The starting design was a nanobody directed at a DUF1310 family protein from Streptococcus cuniculi. All structures and binding effects described here are computed estimates, and only experiments could confirm them.

Target: MCIIGALAGCGMNKENLTKEQQDRIVDEIIQNYTISSIQFTSFTKDRNTGSYYLKFTINDDEKLQTGLVFSHIEELDDVAYNIGLSPVENFAMLERKKGDMVQEKIDIRITYLGD

Starting nanobody: QVQLQESGGGLVQAGGSLRLSCATSTHLDDLFVVAWFRQAPGKEREFVAVLKIASDSTDYANSVKNRFTISRDNAKNTVYLQMNSLKPEDTAVYYCAAFLRGGPSLLGEDAYNWGQGTQVTVSS

Predicted starting complex, target first:
């Protein structure tokens, strides 16, 4: 039985990403891709591997469902990342190409976890 | 997986220049990004520069903007870091790092394949 709060290590999915963390993920995605929307759909921790899984759908397209796998939640707070979306055959057409400007986030519809 | 080999480090006086090379074991077009990081003694590894392969766009840490330039030579499967107007605070081991296309979507250090580093020492 896990005790929420002062005792960590339960493995329950009690940690939520902040909107700021989700915004930062969008900021990193648009450095490499041109998208019209992103919907964050789930955030979980695998008790067996200790990895975090963040899932989302790009452009309201069922074929553009993907996610990120990472080891440490603090990687989302203050470190610039380069994000490549997999599988590459689904997302290559969205990659920002030579001469493309980085989008402004105001032009992207973002649906946060819990909305 | 990709192997990376840095070269071109050395000792230089402040105000001087060096060019670092990062030779890759695969065509550069198989890579998503190539980046340079550096680590000074007793400090955390820090970002220096990135080249994004598909867009050919570049970005730099504020501390090196207008002094360092990242570029590539596809025929040689090599990425360069031209370092001008060097300062003693640029003294560090410089690492080349690459993010391979076609892998799972990853964040943080697990996304990069790392070279072994090359020492740059800038004397005053």
């Amino acid at each position: 039985m896990c005790i929420i709060g002062a005792l960590a290590g339960c493995g329950m999915n009690k940690e939520n990403l902040t909107k700021e963390q989700q915004d930062r993920i969008v900021d990193e995605i648009i450095q490499n891709y041109t998208i019209s929307s992103i919907q964050f759909t789930s955030f979980t921790k695998d008790r067996n591997t200790g990895s975090y899984y963040l899932k989302f759908t790009i452009n309201d397209d069922e074929k553009l469902q993907t996610g990120l796998v990472f080891s440490h939640i603090e990687e989302l707070d203050d470190v610039a990342y380069n994000i490549g979306l997999s599988p590459v055959e689904n997302f290559a057409m969205l990659e920002r190409k030579k001469g493309d400007m980085v989008q402004e986030k105001i032009d992207i519809r973002i649906t946060y976890l819990g909305d | 997986q990709v192997q990376l080999q840095e070269s071109g480090g050395g000792l230089v006086q402040a105000g001087g220049s060096l060019r670092l090379s990062c030779a890759t074991s695969t065509h550069l077009d198989d890579l998503f990004v190539v980046a340079w990081f550096r680590q000074a003694p007793g400090k955390e590894r820090e970002f220096v520069a990135v080249l994004k392969i598909a867009s050919d766009s570049t970005d730099y840490a504020n501390s090196v903007k207008n002094r360092f330039t990242i570029s590539r030579d596809n025929a040689k499967n090599t990425v360069y870091l031209q370092m001008n107007s060097l300062k003693p605070e640029d003294t560090a081991v410089y690492y080349c790092a690459a993010f391979l296309r076609g892998g799972p979507s990853l964040l943080g250090e697990d996304a990069y394949n790392w070279g072994q580093g090359t020492q740059v020492t800038v004397s005053s």

Residues are numbered sequentially along each chain, without an antibody numbering scheme. The binder's CDR3 lay along a target strand, where binder S105 paired backbones with V69 and hydrogen-bonded to the backbone of G84 and S86. Binder L107 rested on the target's L68, F70 and I83, and F32 in CDR1 covered target N32, Y33 and G84. Salt bridges joined binder D56 to target K98 and binder R101 to target E95.

## Round 1: A54E and D56W

Together, the CDR2 mutations A54E and D56W were predicted to diminish binding. Binder A54 had only grazed the target loop from E95 to K98, while D56 had paired with K98. The variant could not be placed reliably. Losing the salt bridge or bringing an acid near target E95 could have been responsible, but the two mutations could not be separated.

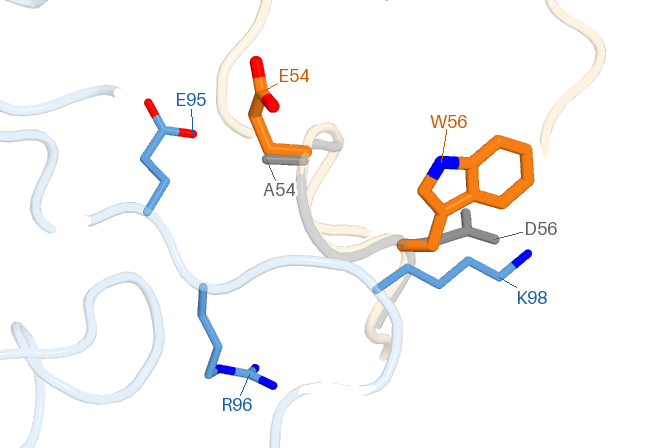
A54E and D56W are laid onto the earlier pose near target E95, R96 and K98, with old side chains gray, new ones orange and target residues blue. In every panel, a dashed line is a polar contact in that particular model; a bond that most other predictions lack is treated as absent in the text.

## Round 2: S55D

With S55D in CDR2, the design was expected to be a weaker binder. The serine had rested against target R96. An aspartate might seem to suit that basic loop, yet no dependable pose emerged, so the cause remained unclear.

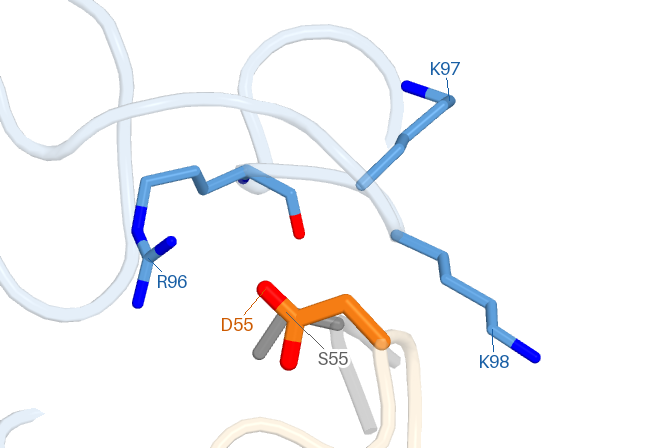
S55D is laid onto the earlier pose beside target R96, K97 and K98.

## Round 3: F32N

The CDR1 mutation F32N was predicted to diminish binding. The phenylalanine had covered target N32, Y33 and G84, and without it the binder's placement became uncertain. A small polar amide probably could not replace the ring's broad nonpolar surface.

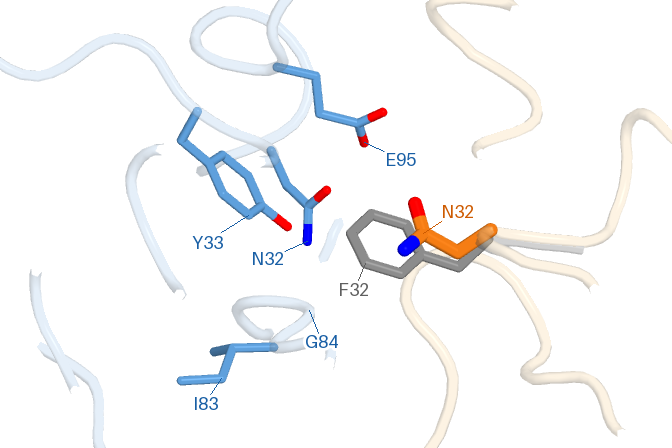
F32N is laid onto the earlier pose among target N32, Y33, I83 and G84.

## Round 4: S105L

S105L, in CDR3, gave what was expected to be a weaker binder. The serine had sat against target L68, bonding to the backbone of V69, G84 and S86. Leucine is bulkier and has no hydroxyl, which may explain why the variant found no convincing pose.

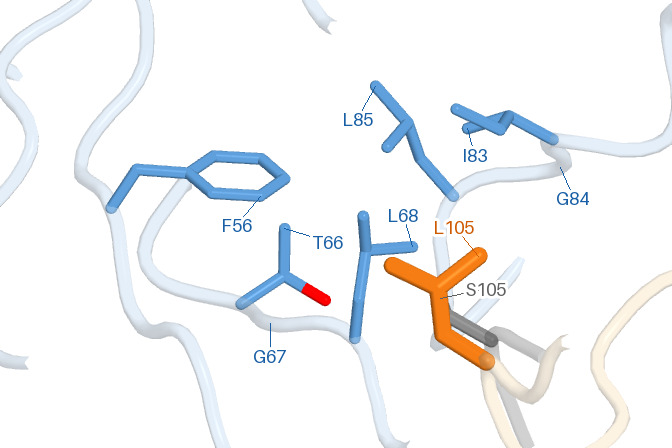
S105L is shown with target G67, L68, I83, G84 and L85.

## Round 5: K52R

K52R, in CDR2, was predicted to boost binding greatly and became the running best. The lysine had hydrogen-bonded to target N32 but sat near the like-charged R96. Arginine lay against target Q31 instead, and binder Y112 gained packing on target N82. Because the charge was unchanged, the benefit may have come from placing it better, on a flat group suited to polar neighbors.

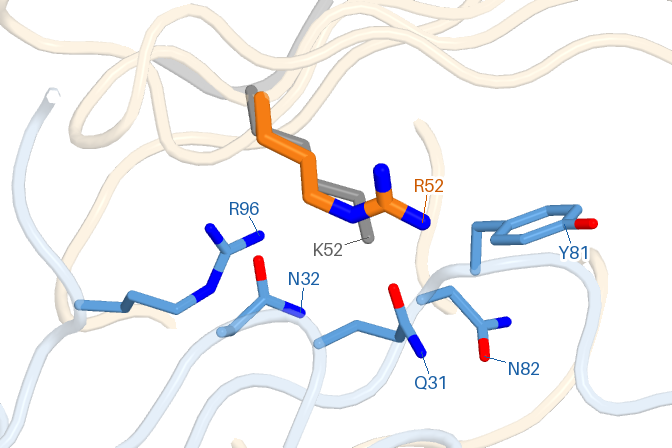
K52R is shown with target Q31, N32, Y81, N82 and R96.

## Round 6: R52L

Mutating the same position again, R52L yielded a design expected to be a far weaker binder. Leucine traded the contact with target Q31 for N32 and Y81, while binder A54 and R101 picked up packing on target E95 and V88. The added contacts did not compensate, suggesting that this site favored arginine's reach and polarity. R52 stayed.

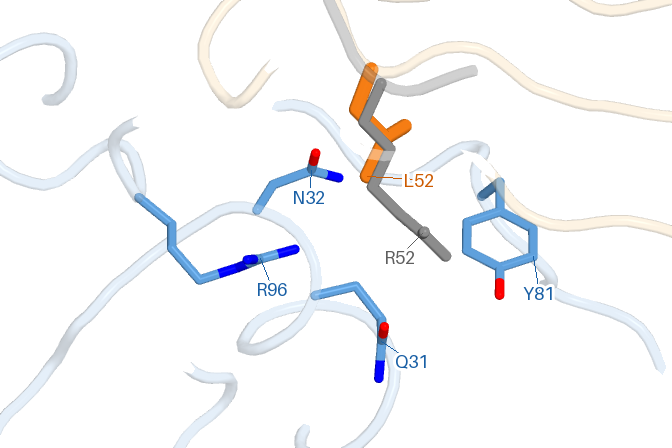
R52L is shown with target Q31, N32, Y81 and R96.

## Round 7: L107I

L107I, in CDR3, was predicted to leave binding about the same and was not kept. In the running best, leucine paired backbones with target V69 and touched F70, E75, L76, V79 and I83. Isoleucine lacked that pairing but settled on L68, F70, L76 and I83. This largely hydrophobic patch seemed to accept either isomer.

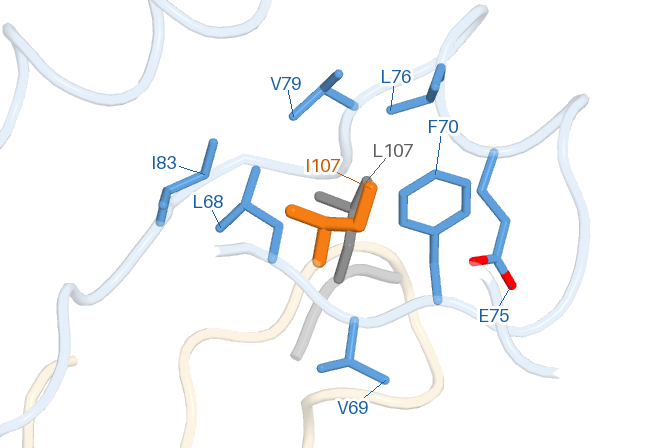
L107I is shown with target L68, V69, F70, L76 and I83.

## Round 8: L106V and E109S

The CDR3 pair L106V and E109S was predicted to boost binding, and both were carried forward. Binder L106 had packed on target V69, which valine only brushed, and neither residue at 109 held a lasting contact. Elsewhere, binder R52 gained a hydrogen bond to target N32 and contact with Y81, and binder F99 reached target G84, although Y112 lost its packing on N82. The benefit may have been indirect, and neither mutation could be credited alone.

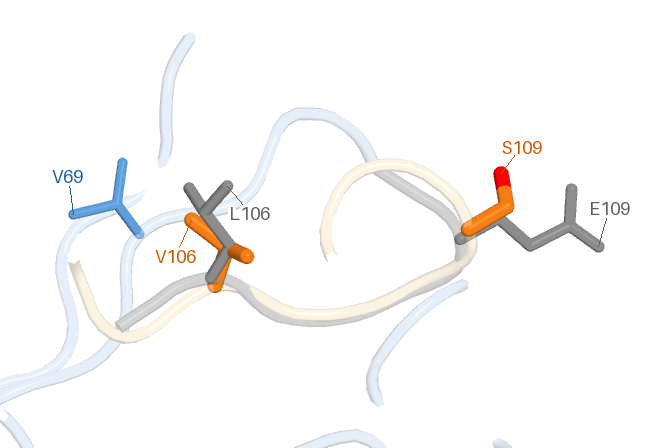
L106V and E109S are shown with target V69.

## Round 9: G102V

The variant carrying G102V in CDR3 was expected to be a weaker binder. Glycine had skimmed target S86 and V88, and valine skimmed only V88. Farther away, binder R52 lost a salt bridge to target E28 and its bond to N32, and binder F99 left G84. A branched residue may have restricted the loop enough to shift the binder.

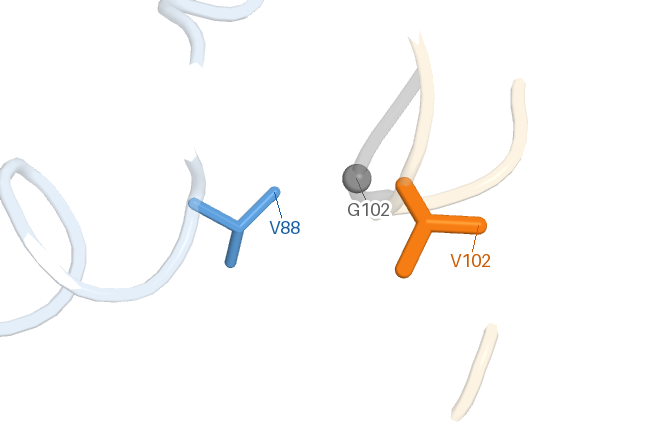
G102V is shown beside target V88.

## Round 10: A54R

A54R, in CDR2, made little difference to predicted binding and was set aside. Alanine had packed on target E95, and arginine added a salt bridge to it and a hydrogen bond to the backbone of A92. However, it also approached the positive K97, while binder R52 lost its links to target E28 and N32 and binder D59 its bond to Y81. Gains and losses apparently cancelled.

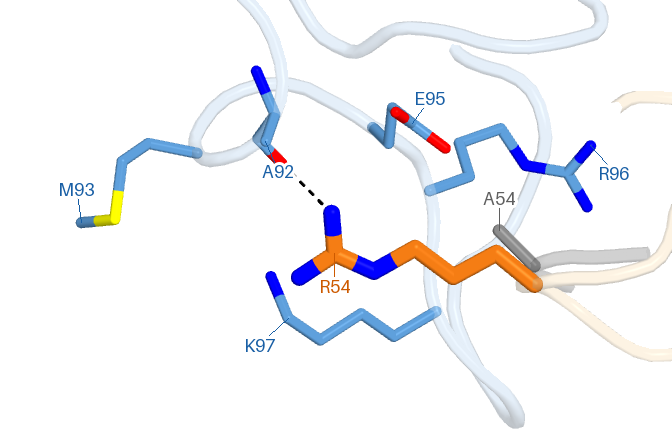
A54R is shown with target A92, E95, R96 and K97.

## Round 11: L107F

With L107F in CDR3, the design was expected to be a stronger binder, and it became the running best. Phenylalanine kept the backbone pairing with target V69 and the contacts with F70, E75 and I83, exchanging L68, V79 and N82 for L76 and Y81. The larger ring probably filled this patch better than leucine or isoleucine.

The surroundings shifted too. Binder F37 replaced F47 and V50 against target Y81, binder V33 met N82, and binder R52 bonded to N82 while losing its salt bridge to E28.

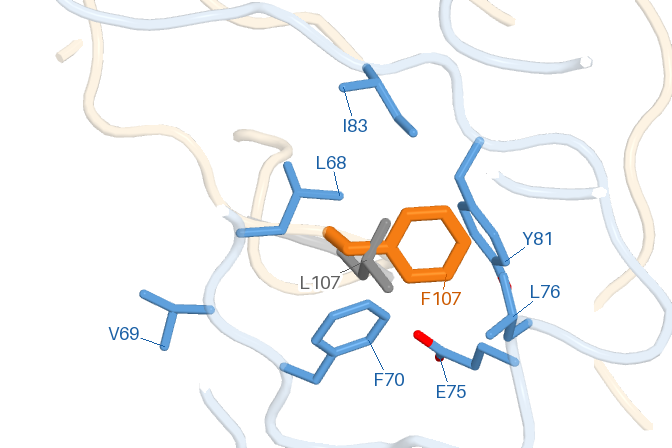
L107F is shown with target V69, F70, E75, L76, Y81 and I83.

## Round 12: F99H and G108R

Combining F99H and G108R in CDR3 was predicted to diminish binding sharply. Binder F99 had lightly touched target Y81, N82 and G84, whereas histidine made no consistent contact. G108 had lain near target E75 and Y81, but arginine went to V69. Although binder A54 gained a backbone bond to target K98, CDR3 lost the bonds from G103 to S86 and S105 to V69, along with F107's packing on F70. Either mutation could have dislodged the loop.

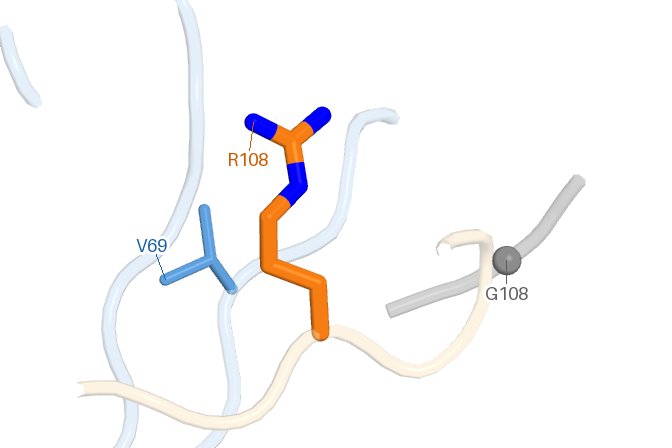
G108R is shown near target V69, with the old binder laid onto the new pose.

## Round 13: G103Q

Predicted binding was essentially unchanged by G103Q in CDR3, so glycine stayed. Both residues hydrogen-bonded to target S86 through their backbone, which probably explains why the side chain mattered little.

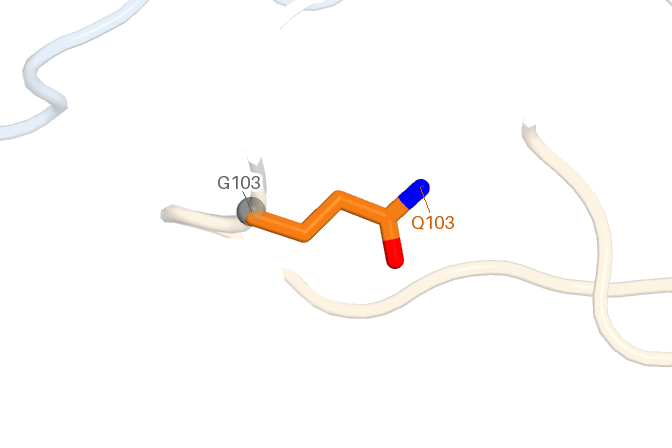
G103Q is shown with no target residue close enough to be drawn.

## Round 14: S57I

S57I, in CDR2, was predicted to diminish binding. Serine and isoleucine both made only glancing contact with target R96, so the contacts did not explain the result.

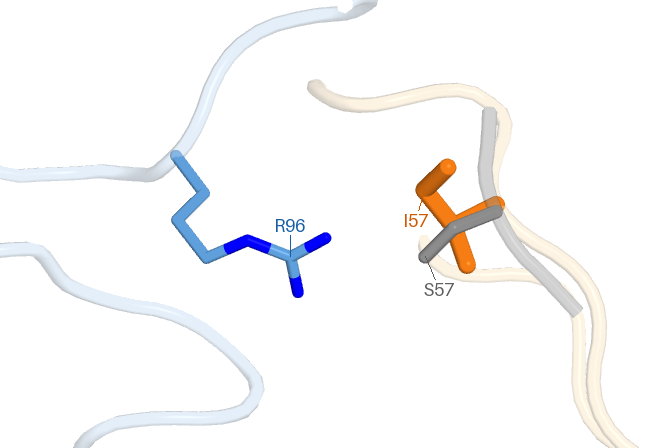
S57I is shown near target R96.

## Round 15: S57I and G108A

Pairing S57I with the CDR3 mutation G108A gave what was expected to be a much weaker binder. The original residues had only grazed the target, S57 at R96 and G108 at E75 and Y81, yet the variant had no trustworthy pose. The drop exceeded that of S57I alone, suggesting that position 108 needed glycine's small size or flexibility, though G108A was not tried by itself.

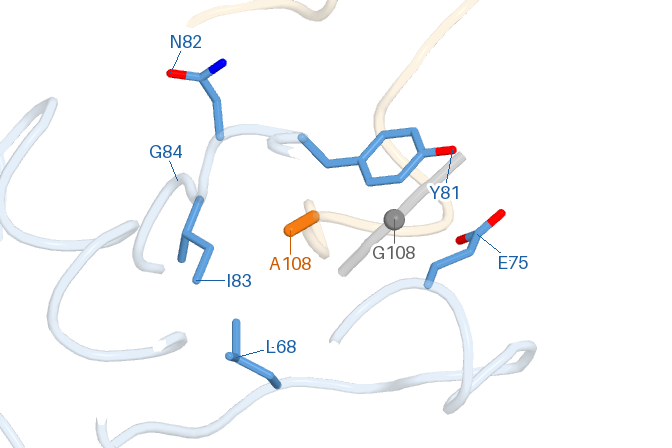
G108A is laid onto the earlier pose near target E75, Y81, N82 and I83.

## Round 16: A54G

A54G, in CDR2, was expected to bind about as well as the running best and was not adopted. Alanine had skirted the target loop from E95 to K98, and glycine did likewise without reaching E95. The methyl group evidently contributed little.

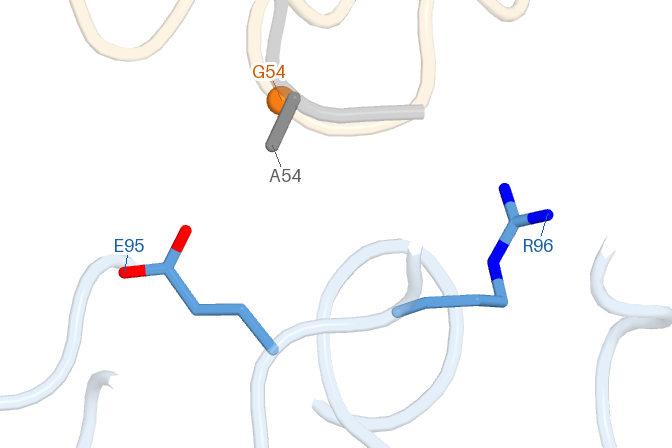
A54G is shown near target E95 and R96.

## The final design

The best design overall came from round 11 and carried K52R, L106V, L107F and E109S. It was expected to be a far stronger binder than the start, and its interface was modelled with confidence. In that model, binder S109 hydrogen-bonded to target E75 and lay against Y81, contacts not seen when it was introduced.

Final nanobody: QVQLQESGGGLVQAGGSLRLSCATSTHLDDLFVVAWFRQAPGKEREFVAVLRIASDSTDYANSVKNRFTISRDNAKNTVYLQMNSLKPEDTAVYYCAAFLRGGPSVFGSDAYNWGQGTQVTVSS

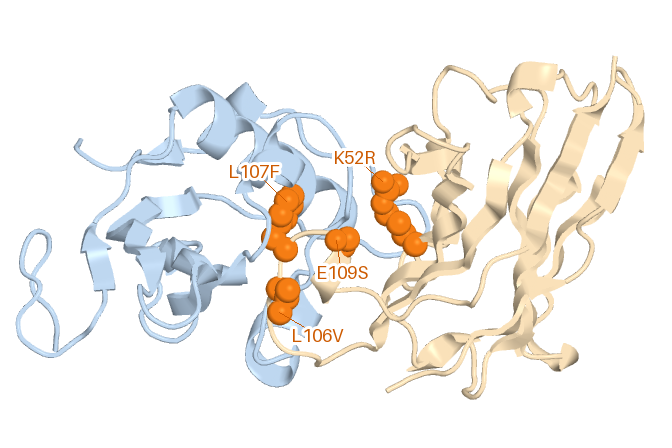
The final complex is shown with the target pale blue, the binder pale orange and the side chains that differ from the start as orange spheres.

The predictions favored a CDR3 held along the target's V69 strand, with a small polar serine at binder position 105 and an aromatic ring at 107 against target F70, L76, Y81 and I83. They also favored phenylalanine at binder 32 over target N32, Y33 and G84, and arginine at 52 beside target Q31 and N82. The salt bridges from binder D56 to target K98 and binder R101 to target E95 persisted, though neither was tested alone. V106 and S109 were favored as a pair.

Binder positions 54 and 103 tolerated single mutations without gain. The predictions argued against leucine at 52 or 105, asparagine at 32, aspartate at 55, isoleucine at 57 and valine at 102. Less certainly, they discouraged replacing D56, F99 or G108, which were changed only alongside other mutations.